Biochemist: The target is the chi subunit of DNA polymerase III from Gammaproteobacteria: MPNPTVDFYLLSTLSQEDLHRFTCRLIDKAYLLQKKIFIQVSSHEEGQRIDELLWTFRDISFIPHNYLGINSVIDPLLSVNIAINKPSVLGAEILLNLSDKVPTYFPEFSRIIEVVSAEKENKNQSRQKYKFYKAQNCLLTTHNISTS

The starting binder is an antibody Fv: VH: QVQLQQSDAELVKPGASVKISCKASGYTFTNYIAHWAKQKPEQGLEWIGYIQLYNGETKYNEKFKGKATLTADKSSSTAYMQLNSLTSEDSAVYFCKRSPSDHWGQGTTLTVSS VL: DIQMTQSPASLSVSVGETVTITCRASENVEWDLAWYQQKQGKSPQLLVYAADTLADGVPSRFSGSGSGTQYSLKINSLQSEDFGSYYCQHEQALLITFGGGTRLEIK

The predicted pose of the binder on its target:
Amino acid sequence: MPNPTVDFYLLSTLSQEDLHRFTCRLIDKAYLLQKKIFIQVSSHEEGQRIDELLWTFRDISFIPHNYLGINSVIDPLLSVNIAINKPSVLGAEILLNLSDKVPTYFPEFSRIIEVVSAEKENKNQSRQKYKFYKAQNCLLTTHNISTS
Amino acid sequence: QVQLQQSDAELVKPGASVKISCKASGYTFTNYIAHWAKQKPEQGLEWIGYIQLYNGETKYNEKFKGKATLTADKSSSTAYMQLNSLTSEDSAVYFCKRSPSDHWGQGTTLTVSS
Amino acid sequence: DIQMTQSPASLSVSVGETVTITCRASENVEWDLAWYQQKQGKSPQLLVYAADTLADGVPSRFSGSGSGTQYSLKINSLQSEDFGSYYCQHEQALLITFGGGTRLEIK
């Protein structure tokens, strides 16, 4: 089977909040297409922020999801899962990576999504991830996202 | 060792067709994309198109739609490019390239001469 | 369609000189910019990917820089083996565009 494809979304915003809202648009798209997606977060604070946004995304939007915090019960029917560390039994098609490093389990996915702000450190860390995926012979695509 | 071995040079008449091969070795063929490029003598590179080797999906530079057809044979690990309705404008060296990574075939020279 | 405009079209330079080749894209191509070297009668070889990262085995006298629509390849202390043709390349959604090329000739 091919190595994962990797999509880098380069945002023109410096704002972490805008990055998280864009992330929720990608999660919503995957959900509507009935794709299983795992969201890798870097911290509990980031996980809580994504969780909060998915409950309030677009006025009345509800995106069913598991946030896998401490001692969470996983609903296996839900296609959207958020965690700092992926449980080994959890399968998904898409990895959306918000952390500053590539998770060691990245080869389990057919598609990986990286979201990048214009903030200098975030962009530099994301360039290191790009180089890592290239060295792993992943197929890379970069999307420049303009915001007004 | 990753290798991409292209078929030998071709001398053909206008109006004919030719099929150029690119045989892969040293890697899992279906995990990659095969790209093709054209280079006329003393000129730059032009991208022709790609074939996704796992599922056979193709995409073409608009300039080469109807001129080039990309196929592959998984069992022989070989990518093919067929060029139709040849004219002198098709005389060039043609390269196959694996993606991702930087591995190119040695090139196949096509000469279209009346 | 993205256009890649490379300059100069040719340069005549001496060994030991520093050379800069530029590539202008018609729109933002951030990160998806590579540089290739092609010697006479040979296949292209990757020099730089991700705008500024040297490919394995490429001498440190080569460097890439730039962002957005403006990119450069710099060769410090040119060696005799460095003459040939150079191409910038952009790839977007697997669609490849090459620059027009720069021929680097020994003076």

How does it sit?

Structural biologist: The structures and binding outcomes here are all computer predictions, not measurements. Numbering is sequential along each chain, and residues without a VH or VL label are the target's.

VL lies against the target helix running from K123 to K134 and the neighbouring strands. VL W31 sits among F8, L10 and the helix, while VL E30 and VL D52 pair with positive charges. VH meets the target's N-terminus and the stretch from N137 to L139.

Biochemist: The first mutant has VH Y54F and VL E30R. What do the original residues touch?

Structural biologist: VH Y54 rests on M1 and P2, and VL E30 lies against L10 and forms a salt bridge with K123. Predicted binding is greatly reduced, with no reliable placement of the antibody. Arginine beside K123 probably turns attraction into repulsion, though the lost tyrosine hydroxyl may matter too.

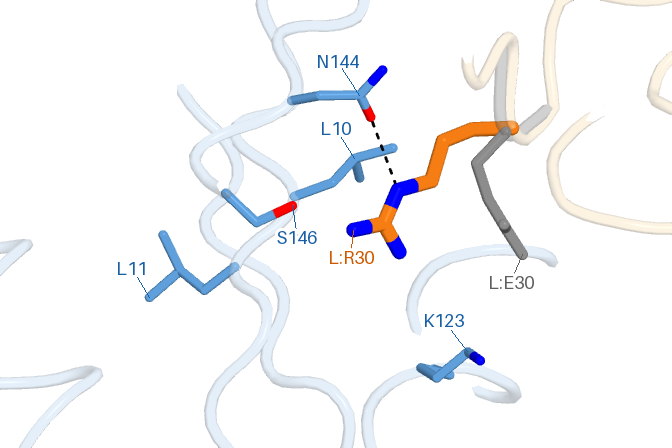
VL E30R near target L10 and K123, with the old side chain gray, the new one orange and target residues blue. The close-ups each come from a single predicted structure, whose polar contacts are dashed; a bond that most other predictions lack is treated as absent in the text.

Biochemist: What about VH Y32E, VH I33L and VH R98S?

Structural biologist: VH Y32 grazes N137, VH I33 leans on L139, and VH R98 has no lasting target contact. The mutant is expected to reduce affinity, and its position is uncertain. Leucine may fit L139 less well, or the charge changes may unsettle the loops.

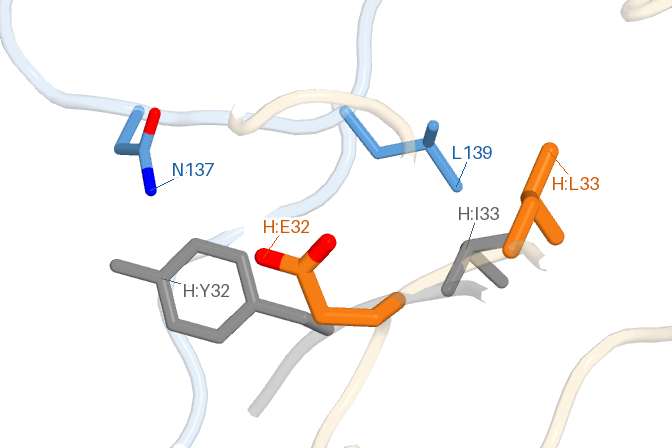
VH I33L and VH Y32E with target N137 and L139.

Biochemist: And VL D32L, VL Y49S and VL D52A?

Structural biologist: VL D32 hydrogen-bonds to Y130 and T142, framework residue VL Y49 meets K134, and VL D52 forms salt bridges with R127 and K131. Predicted binding is sharply reduced, and no convincing complex emerges. Leucine and alanine side chains cannot make those polar bonds, and serine offers little surface, so the losses probably add up.

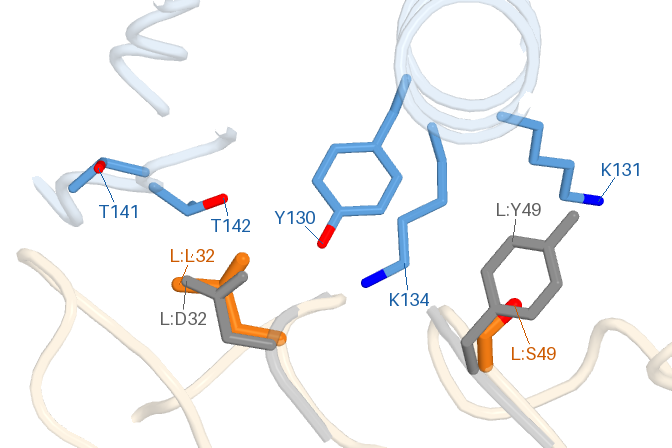
VL D32L and VL Y49S, overlaid on the template's pose, near target Y130, K134 and T142.

Biochemist: Take VL D32N and VL D52E, with VL L94G.

Structural biologist: The aspartates make the bonds just described, and VL L94 in CDR-L3 contacts L139. Predicted binding is greatly improved, and this mutant becomes the template, the base for further mutations.

VL N32 keeps the hydrogen bond to T142 and VL E52 the salt bridge to R127, though their links to Y130 and K131 go. VL G94 only brushes T141, but VL E91 now settles against T141 and bonds to T142, and VL W31 gains a hydrogen bond to S126. Removing the leucine may let CDR-L3 approach the strand, although no mutation can be credited alone.

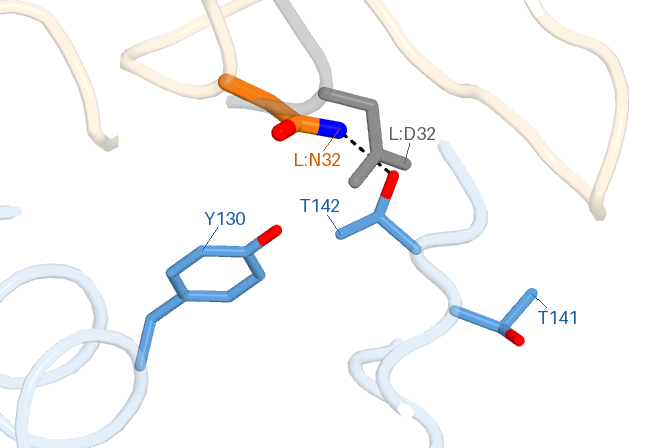
VL D32N beside target Y130, T141 and T142.

Biochemist: What happens with VL W31F and VL Q92N?

Structural biologist: VL W31 lies along S126, R127 and Y130, hydrogen-bonding to S126 and the K123 backbone. VL Q92 touches N144. Predicted binding is reduced. VL F31 contacts L10, R127 and Y130 but makes no hydrogen bonds, while VL N92 gains one to the N144 backbone. Losing the large indole ring and its NH is the likelier cost.

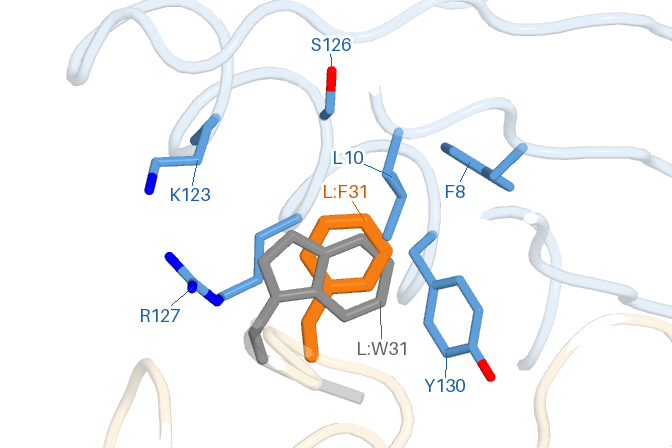
VL W31F among target L10, S126, R127 and Y130.

Biochemist: How about VH Q52L, VL E30Q and VL E91T?

Structural biologist: VH Q52 has no consistent contact, VL E30 pairs with K123, and VL E91 touches T141 and hydrogen-bonds to T142. This is expected to reduce affinity substantially, and the docking is unresolved. Glutamine cannot form the salt bridge, and threonine may be too short to replace the glutamate at the strand.

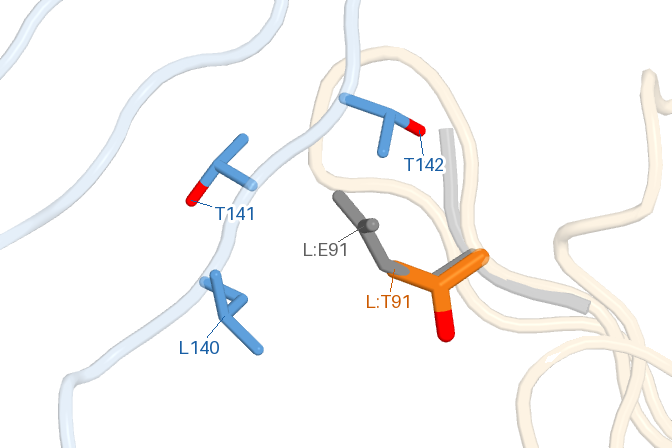
VL E91T, overlaid on the template's pose, beside target T141 and T142.

Biochemist: And VH P100R with VL W31I?

Structural biologist: VH P100 in CDR-H3 nestles against N137, C138 and L139, its backbone bonding to K134. VL W31 lines the helix. Predicted binding is heavily reduced, leaving no dependable structure. Arginine may crowd the compact proline's site, and isoleucine lacks tryptophan's broad face.

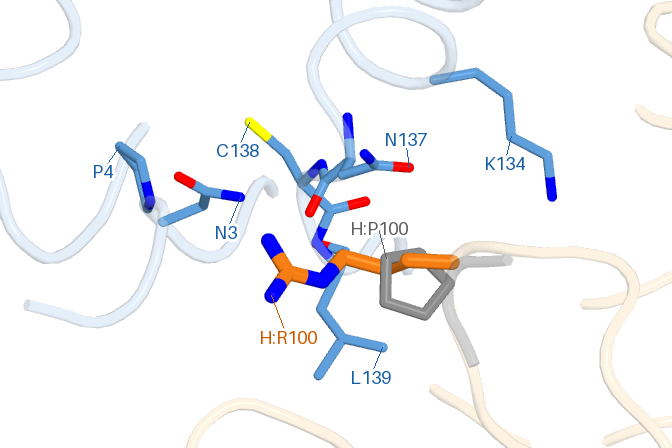
VH P100R, overlaid on the template's pose, near target K134, N137, C138 and L139.

Biochemist: Consider VH N31T, VL T53I and VL Q92N.

Structural biologist: VH N31 contacts P2, VL T53 touches and hydrogen-bonds to K131, and VL Q92 rests against N144. The combination is expected to enhance affinity and becomes the template.

VH T31 only skims P2. VL I53 lies against K131, plausibly along its hydrocarbon stem, and the shorter VL N92 bonds to the N144 backbone. VL W31 also adds packing with F8 and K123. Since VL Q92N is tolerated here, suspicion over its earlier pairing falls further on VL W31F.

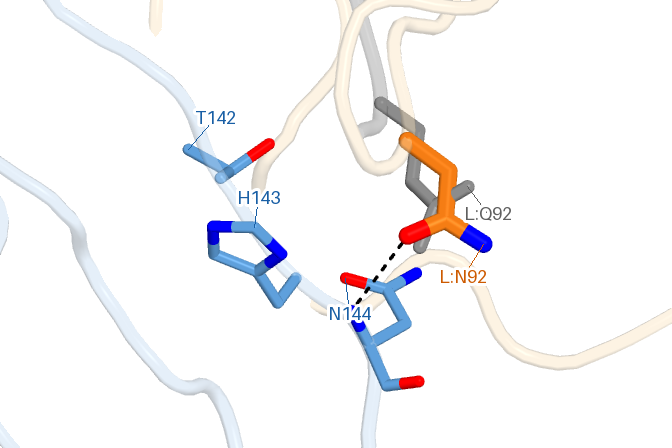
VL Q92N beside target T142, H143 and N144.

Biochemist: What do VH T31R, VH Y32F and VH P100L do?

Structural biologist: VH T31 is marginal at P2, VH Y32 has no persistent contact, and VH P100 covers N137 through L139. Predicted binding is reduced by a wide margin. VH R31 hydrogen-bonds to N3 and VH F32 grazes N137, but VH L100 contacts K134 instead of the proline's patch. As with arginine there, the proline's fit or its shaping of the loop may be what is missing.

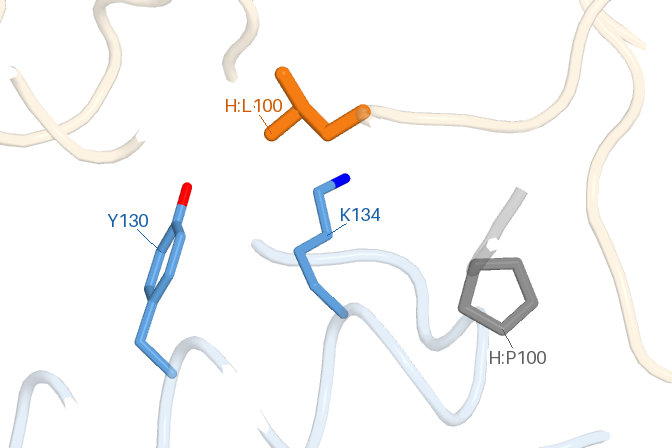
VH P100L near target Y130 and K134, with the template overlaid on the mutant's pose.

Biochemist: And VH I33V with VH S101R?

Structural biologist: VH I33 contacts L139, and VH S101 just reaches N137. A large reduction in affinity is expected. Yet VH V33 still meets L139, and VH R101 makes fuller contact with N137, so the contacts don't explain it.

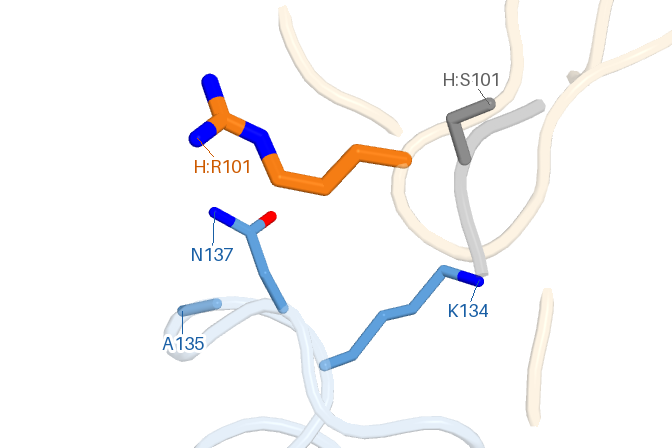
VH S101R near target K134, A135 and N137.

Biochemist: How do VL I53Q and VL E91Q fare?

Structural biologist: VL I53 lies against K131, while VL E91 touches T141 and bonds to the T142 backbone. Predicted binding is much reduced, without a trustworthy pose. Glutamine keeps glutamate's length but turns an acceptor oxygen into a donor group, which may spoil the backbone bond. The change beside K131 could also contribute.

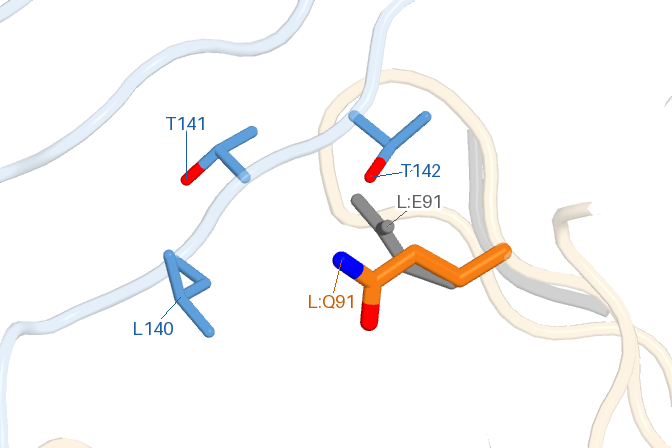
VL E91Q beside target L140, T141 and T142.

Biochemist: Suppose VH S101R comes with VH Y27S.

Structural biologist: Both original residues touch N137 only lightly. Predicted binding is improved, making this the template. VH R101 lies against N137, and VH S27 has no regular target contact. Nearby, VH F29 now meets M1 and P2, and VH T30 meets N137, so removing the tyrosine may let CDR-H1 resettle. The two mutants sharing VH S101R suggest that VH I33V is costly, that VH Y27S helps, or both.

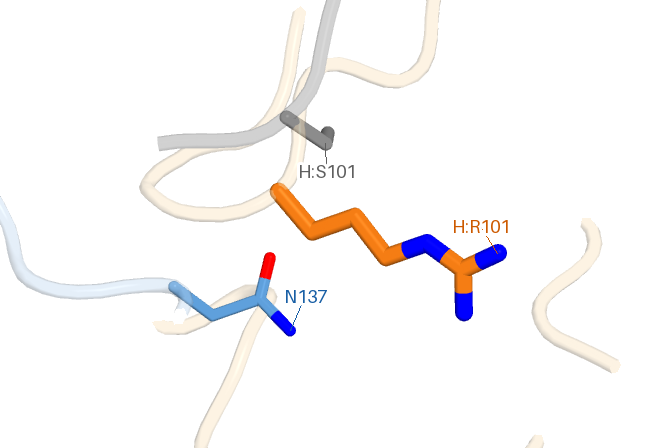
VH S101R beside target N137.

Biochemist: What about VH Y32P, VL W31F and VL E52D?

Structural biologist: VH Y32 now contacts P2 and L139. VL W31 spans F8, L10 and the helix, bonding to S126, and VL E52 pairs with R127. Predicted binding is strongly reduced, and the antibody finds no clear position. Proline may distort CDR-H1, phenylalanine again lacks the indole, and aspartate has less reach, though it does pair with R127 in the starting design.

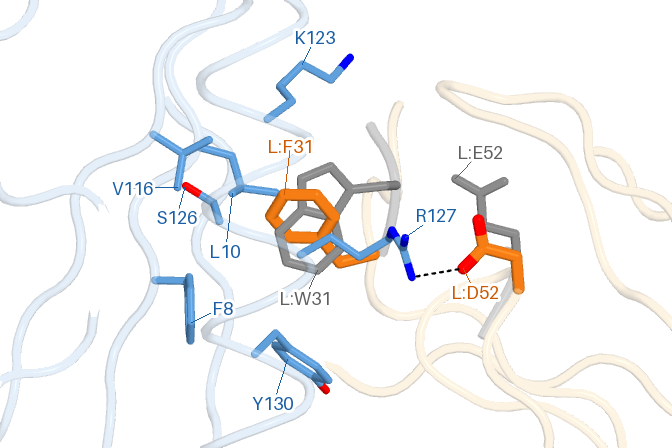
VL W31F and VL E52D near target F8, L10, S126, R127 and Y130.

Biochemist: And VH I33W, VL W31D and VL G94N?

Structural biologist: VH I33 meets L139, VL W31 fills its site by the helix, and VL G94 brushes T141. This is expected to reduce affinity severely, with no credible docking. Aspartate puts a small charged group where a broad ring sits, and the other mutations add bulk that may crowd the strand.

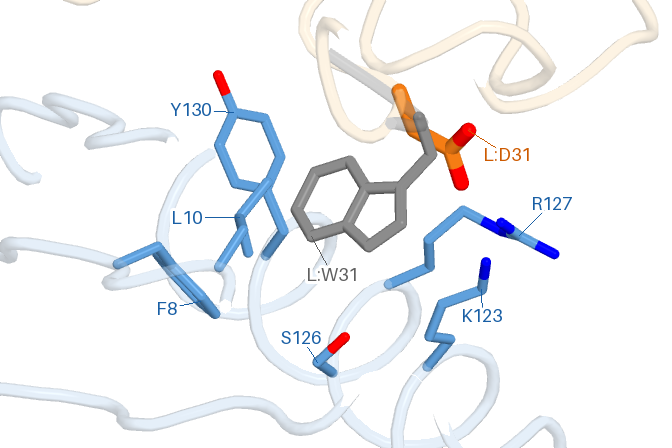
VL W31D, overlaid on the template's pose, among target F8, L10, K123 and Y130.

Biochemist: What of VH Y32I, VH I33F and VL G94A?

Structural biologist: VH Y32 touches P2, both VH residues touch L139, and VL G94 sits lightly by T141. Predicted binding is greatly reduced, and the antibody shifts. VH I32 loses steady contact, VH F33 still meets L139, and VL A94 grazes it. Despite new VL hydrogen bonds to T142, the salt bridge between VH D102 and K134 disappears. Extra bulk around L139 may be displacing the binder.

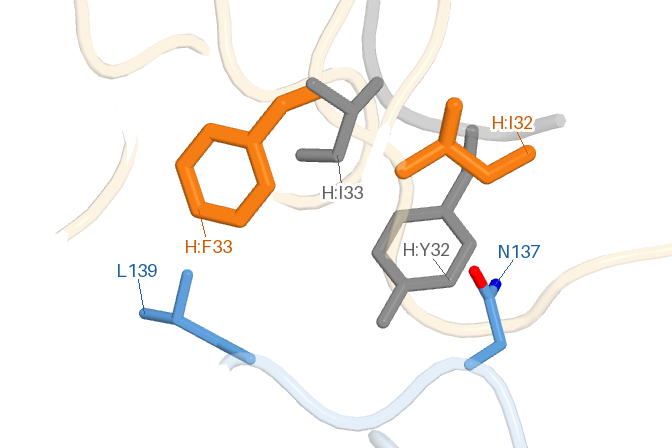
VH Y32I and VH I33F near target N137 and L139, with the template overlaid on the mutant's pose.

Biochemist: And VH Y54N, VL N32S and VL Y49A?

Structural biologist: VH Y54 contacts P2, VL N32 contacts T142, and VL Y49 lies against Y130 and K134. Expected affinity is reduced considerably. VL S32 still reaches T142, but VH N54 loses its hold and VL A49 scarcely meets K134. The VH D102 salt bridge goes, as does some packing against R127. Losing the aromatic surfaces probably loosens the interface.

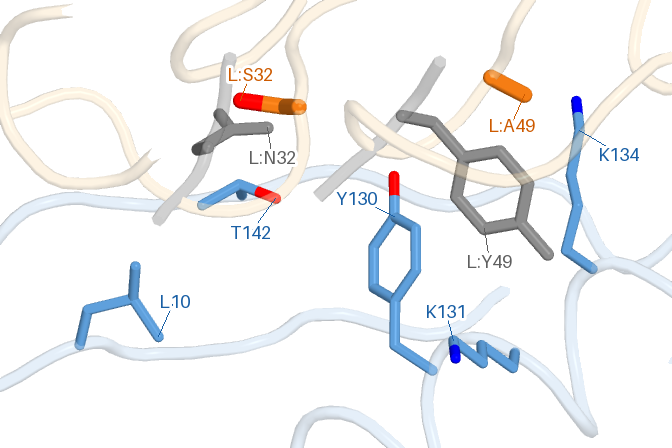
VL N32S and VL Y49A near target Y130, K134 and T142.

Biochemist: Which design comes out best?

Structural biologist: The template carrying VH Y27S, VH N31T and VH S101R, with VL D32N, VL D52E, VL T53I, VL Q92N and VL L94G. Its predicted binding is greatly improved over the start, and its interface is modelled confidently: VH: QVQLQQSDAELVKPGASVKISCKASGSTFTTYIAHWAKQKPEQGLEWIGYIQLYNGETKYNEKFKGKATLTADKSSSTAYMQLNSLTSEDSAVYFCKRSPRDHWGQGTTLTVSS VL: DIQMTQSPASLSVSVGETVTITCRASENVEWNLAWYQQKQGKSPQLLVYAAEILADGVPSRFSGSGSGTQYSLKINSLQSEDFGSYYCQHENAGLITFGGGTRLEIK

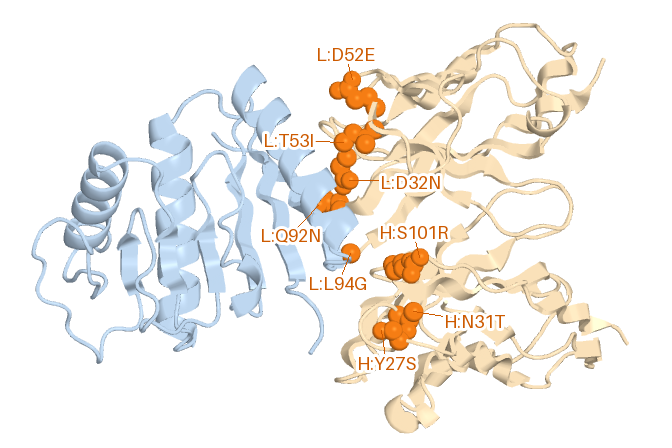
The final complex, with the target pale blue, the binder pale orange and side chains that differ from the start as orange spheres.

Biochemist: So what does this target want?

Structural biologist: The mutations come in groups, so individual preferences are inferences. The predictions favor tryptophan at VL 31, between the helix and F8 and L10, with acidic partners for the helix's charges: VL E30 for K123, VL E52 for R127 and VH D102 for K134. Aromatic VL Y49 and hydrophobic VL I53 cover more of that helix.

Along the strand, they favor polar VL N32, VL E91 and VL N92 facing T142 and N144, with tiny VL G94 leaving room. Around N137 to L139 and the N-terminus, they favor VH I33 and VH P100, aromatic VH Y32 and VH Y54, and small VH S27 together with VH R101.

They argue against replacing the tryptophan, removing or reversing the acidic charges at VL 30, 52 and 91, shrinking the contacting tyrosines, or reshaping the side chains that meet L139 from VH.